Engineer: How does a binder cover a greasy patch of methionine, valine and phenylalanine when charged side chains of both signs surround it? That is the problem at this site on a helix-turn-helix transcriptional regulator from Alphaproteobacteria.

The target is: MVNQDDDLLRRNKKMPHPTDVHVGHRLREVRIMRGLTQTQLGERLGISFQQVQKYEKGTNRIGSSRLWDMCGILDVPVSFFFEGLGDEKADDEKISRRALQLAKELDRIADDDVKTNFLQLLKVYNTN

The starting 64-residue minibinder is: MTLEESILINYKGYVSLLGSALKRIVKAIKSGDKERTKELVELYNLSAKRFKRFLRRARRALSQ

The two are predicted to dock like this:
Amino acid sequence: MVNQDDDLLRRNKKMPHPTDVHVGHRLREVRIMRGLTQTQLGERLGISFQQVQKYEKGTNRIGSSRLWDMCGILDVPVSFFFEGLGDEKADDEKISRRALQLAKELDRIADDDVKTNFLQLLKVYNTN
Amino acid sequence: MTLEESILINYKGYVSLLGSALKRIVKAIKSGDKERTKELVELYNLSAKRFKRFLRRARRALSQ
Repeated sequence: MVNQDDDLLRRNKKMPHPTDVHVGHRLREVRIMRGLTQTQLGERLGISFQQVQKYEKGTNRIGSSRLWDMCGILDVPVSFFFEGLGDEKADDEKISRRALQLAKELDRIADDDVKTNFLQLLKVYNTN
Repeated sequence: MTLEESILINYKGYVSLLGSALKRIVKAIKSGDKERTKELVELYNLSAKRFKRFLRRARRALSQ
């Protein structure tokens, strides 16, 4: 699929590469889910928050050594940054048994407030 | 790395990330920050969809 757009990429040589955009969006998702600001991630990486912003937008390519450091800081396997690349199909499955399986595993959380809020979120999730 | 080891590493990664997001969602709800709650829930739903897809692929791979 990438080769189909080769001519468009050449004409738009200032446009970020689609792979770098995908990896950057995944970085933002994981960072936010880990509760880190761009500044905090930059501090742990030894770079400015502006460079983190560029990574997340895909306008600055993440080198392999930098990506490895991000995996350690964010505690995810490197595969997470590439998951879904080229998989934009109409996968409109409703919340399935597997989301319910995750809810059951997380239901072992002893904190009653967390459990209650999670179950309410699942009800909203399942009605979609 | 074996297929099973790779699957286990990714499975643990999804559980850990989704658990972290749930902690952030609970905190956002308790603080009344509705915009942050909405953003976190959307990201959680995206990761849950990826987790569902991963589990489907892993089950198929293990059944071969």

Analyst: All structures here are computed, and each substitution's effect is deduced from a prediction of the interface, not measured.

Engineer: In the binder, L18 on helix 1 grazes target M33, and R56 on helix 2 forms a salt bridge with target D91. What do L18F and R56V do?

Analyst: The modelled interface deteriorates sharply, leaving no reliable pose. Crowding by the ring or loss of the bridge could be responsible.

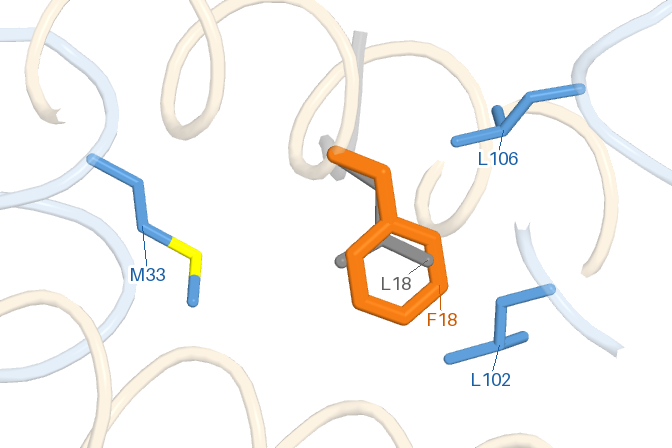
L18F beside target M33, L102 and L106, with the old side chain gray, the new one orange and target residues blue. Each close-up shows one of several predicted models, with close polar atoms joined by dashes; the description keeps to bonds found in a majority of the models.

Engineer: Back on the starting binder, what about I25V and R57S? I25 has no stable contact, while R57 pairs with target E83 and D87.

Analyst: This design is predicted to bind worse. Neither new residue holds the target, and binder E39 loses its bridge to target R28. The missing charge pairs probably matter, though I25V may contribute.

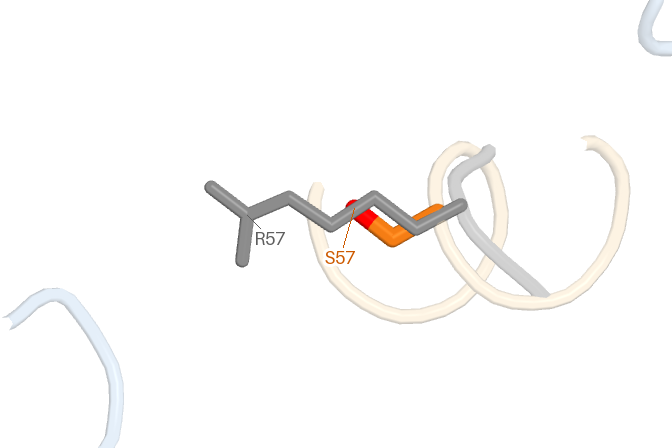
R57S, with the old binder laid onto the new pose and no target residue near enough to draw.

Engineer: And N10I with G13A, on helix 1? N10 hydrogen-bonds to target S79, and G13 only brushes target P77 and F80.

Analyst: The modelled interface improves, making this the best design so far. I10 lies against target S79 and F80, A13 against P77 and F80, and binder Y14 and F54 reach target E83. Added nonpolar surface plausibly suits this patch, and alanine favors a helix, but the credit belongs to the pair.

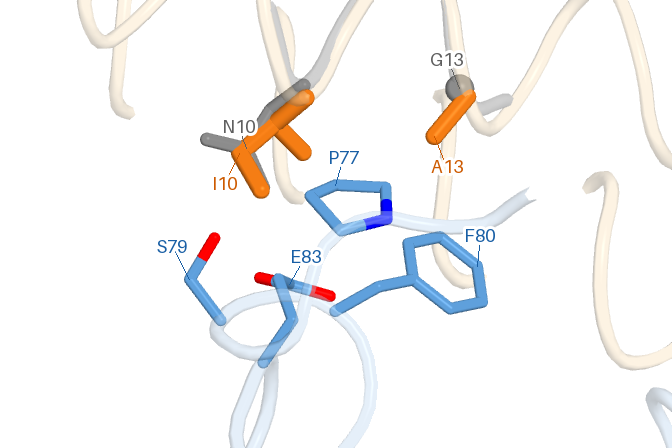
N10I and G13A with target P77, S79, F80 and E83.

Engineer: Keeping both, what happens with R24A and E42N? R24 rests on target R34 and G35 and hydrogen-bonds to the R34 backbone. E42 has no lasting contact.

Analyst: Predicted binding is about the same, so neither is kept. A24 just skims target M33, and N42 stays unengaged. The arginine's contacts seem to bring little net benefit.

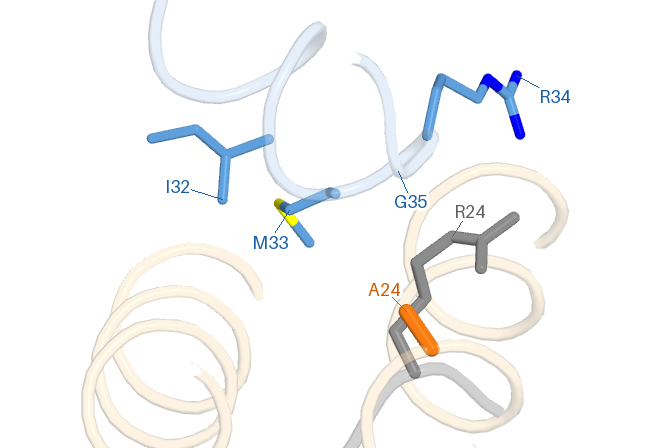
R24A near target I32, M33, R34 and G35.

Engineer: Binder R50, on helix 2, bridges to target E29 while lying against the similarly charged target R26. How does R50P fare?

Analyst: It is expected to reduce affinity greatly, and no dependable pose emerges. Proline removes the bridge and probably disrupts the helix too.

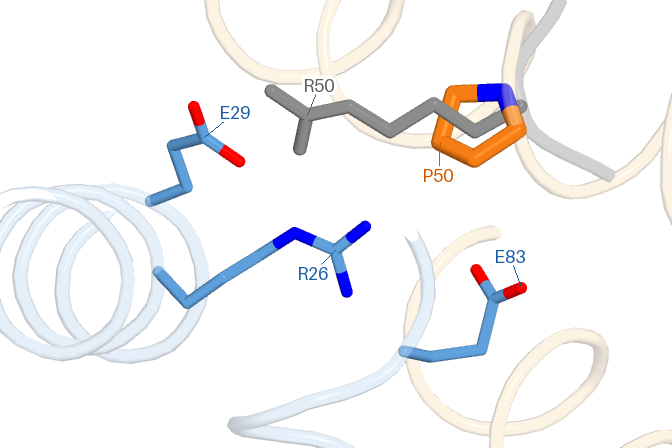
R50P laid onto the earlier pose, with target R26, E29 and E83.

Engineer: What about R24H, replacing the arginine that touches target R34 and G35?

Analyst: That is predicted to bind better and becomes the best design so far. H24 still covers both residues, without the backbone hydrogen bond. Binder S20 moves its hydrogen bond from target R34 to the M33 backbone and packs against R34. A mostly neutral ring may preserve packing that alanine cannot, while sparing R34 a positive neighbor.

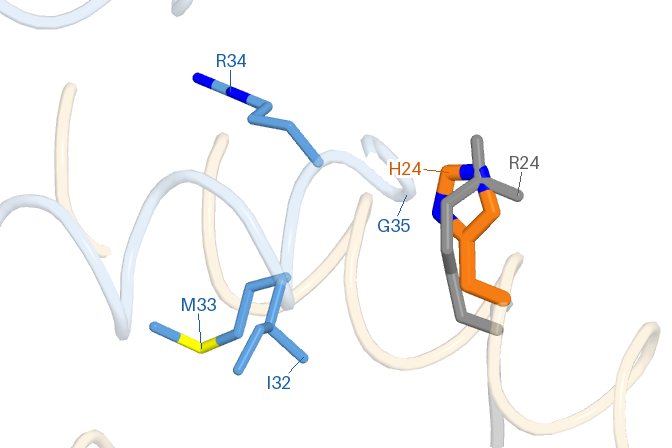
R24H alongside target I32, M33, R34 and G35.

Engineer: With H24 carried forward, take S47M and K49R. S47 touches target M33, and K49 now has no consistent partner.

Analyst: The modelled interface holds level, and neither is adopted. M47 reaches target F80 as well as M33, while R49 finds no partner. Extra contact need not bring a gain.

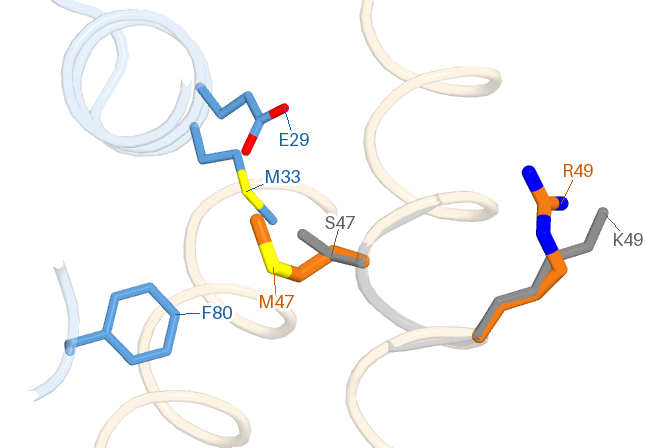
S47M and K49R with target E29, M33 and F80.

Engineer: And K49R alone, at that unengaged position?

Analyst: Expected affinity is essentially unchanged, so K49 stays. Arginine keeps the charge and likewise makes no firm contact, suggesting it hid no benefit from S47M.

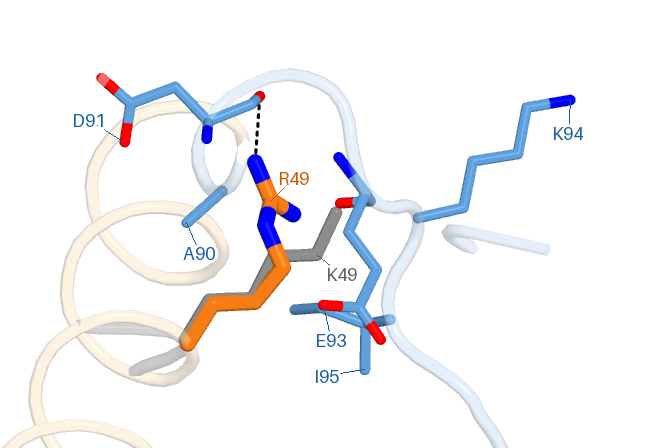
K49R with target A90, D91, E93, K94 and I95.

Engineer: Binder H24 sits against target R34 and G35. What does H24F do?

Analyst: It is predicted to bind about equally well, and H24 remains. Phenylalanine covers the same residues, so a ring seems to matter more than histidine's nitrogens.

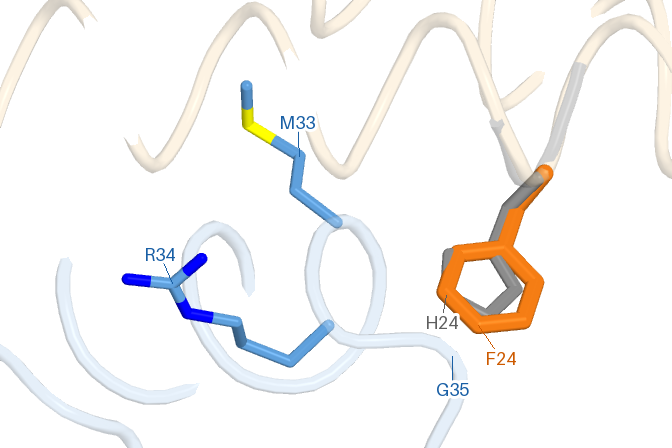
H24F beside target M33, R34 and G35.

Engineer: How about L17Y with L46K? L17 nestles among target V30, M33, R34 and F80, while L46 scarcely reaches target E29.

Analyst: Predicted binding is far worse, with no trustworthy pose. A larger, hydroxyl-bearing ring probably fits badly in that mostly nonpolar spot, though this design cannot separate it from L46K.

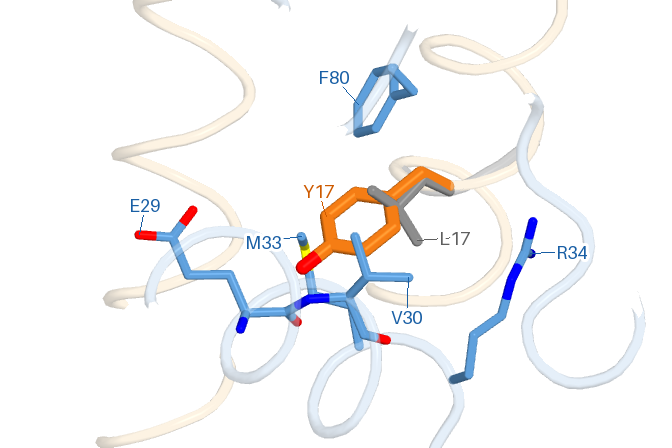
L17Y laid onto the earlier pose, among target E29, V30, M33, R34 and F80.

Engineer: What follows from S16W and F54N? S16 hydrogen-bonds to target R34 through backbone and side chain, and F54 now only grazes target E83.

Analyst: The modelled interface deteriorates severely. W16 leans on target R34 and hydrogen-bonds to D75, and N54 bonds to target E83. However, the serine's bonds vanish, and binder S20 and H24 stop packing against R34. The new contacts apparently cannot repay that disturbance, but either substitution may contribute.

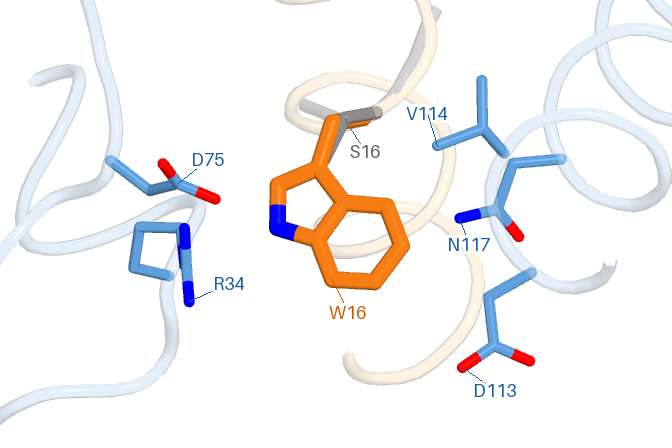
S16W with target residues including R34 and D75.

Engineer: What if R50W replaces the arginine that contacts target R26 and E29?

Analyst: A large drop in affinity is expected. No pose is certain enough to read contacts from, but tryptophan cannot form the salt bridge and may be too bulky.

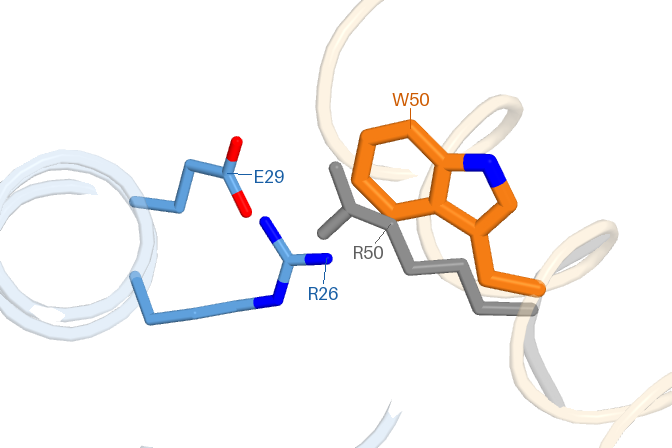
R50W laid onto the earlier pose, with target R26 and E29.

Engineer: And L46K with R50H? L46 brushes target E29, the salt-bridge partner of R50.

Analyst: This design is predicted to bind much worse. K46 now bridges to E29, while H50 hardly reaches target R26. A bridge from another position seems unable to replace what arginine supplies.

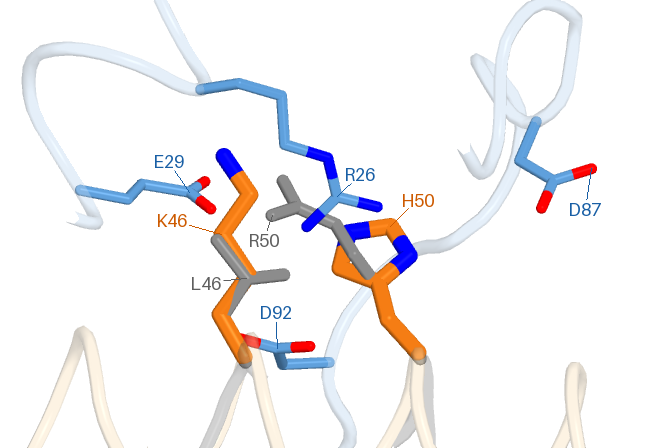
R50H and L46K with target R26, E29, D87 and D92.

Engineer: How does R50Y do, again beside target R26 and E29?

Analyst: The modelled interface deteriorates, though less steeply. Y50 contacts target R26, E83 and G84, but the E29 bridge is gone. As the pose moves, binder I9, I10 and Y14 lose contacts with target P77, S79 and E83, respectively. Arginine may therefore help position both helices.

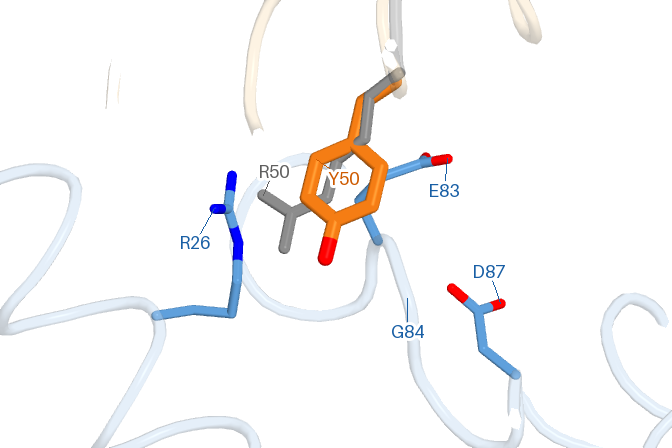
R50Y with target R26, E83, G84 and D87.

Engineer: Consider I10E and S47R. I10 lies against target S79 and F80, and S47 against target M33.

Analyst: Together they are expected to reduce affinity. E10 hydrogen-bonds to S79 but leaves F80. R47 bridges to target E29 and E83 and touches M33 and F80, while binder R57 loses its E83 bridge. Lost nonpolar packing and competition for E83 are both plausible causes.

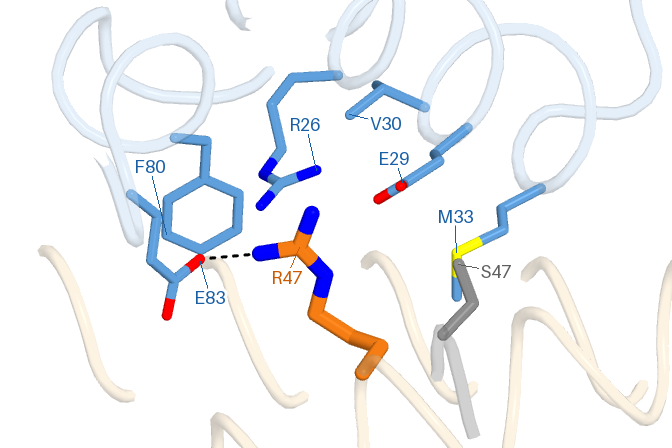
S47R among target R26, E29, V30, M33, F80 and E83.

Engineer: Binder S20 hydrogen-bonds to the target's M33 backbone and rests on R34. What does S20E do?

Analyst: It is predicted to bind far worse. E20 gains a salt bridge with R34, but the M33 bond disappears, as does binder S16's backbone bond to R34. A small hydrogen-bond donor apparently fits here better than a longer, complementary charge.

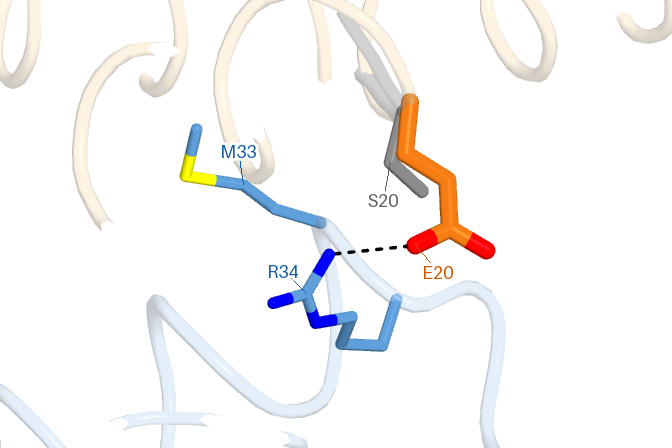
S20E beside target M33 and R34.

Engineer: Which design is best overall?

Analyst: The one carrying N10I, G13A and R24H. It has a confidently modelled interface and is predicted to bind far better than the start.

Its sequence is: MTLEESILIIYKAYVSLLGSALKHIVKAIKSGDKERTKELVELYNLSAKRFKRFLRRARRALSQ

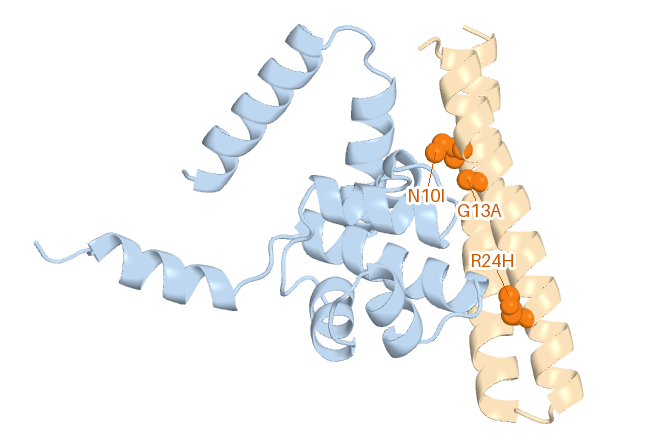
The whole final complex, with the target pale blue, the binder pale orange and side chains that differ from the start as orange spheres.

Engineer: So what does this target want from a binder?

Analyst: The predictions favor modest nonpolar side chains over the central patch: binder I9, I10 and A13 around target P77 and F80, and L17, A21 and L43 around target M33. Near target R34, they favor serines at binder positions 16 and 20 and a ring, histidine or phenylalanine, at 24. At the charged rim, they favor keeping binder R50 paired with target E29, and probably R57 with target E83 and D87.

They disfavor proline or aromatic rings at binder position 50 and glutamate at 20. Less certainly, because those substitutions come in pairs, they disfavor bulky rings at 16 to 18 and an acid at 10. In these models, a new salt bridge does not pay when existing packing or hydrogen bonds are lost along with it.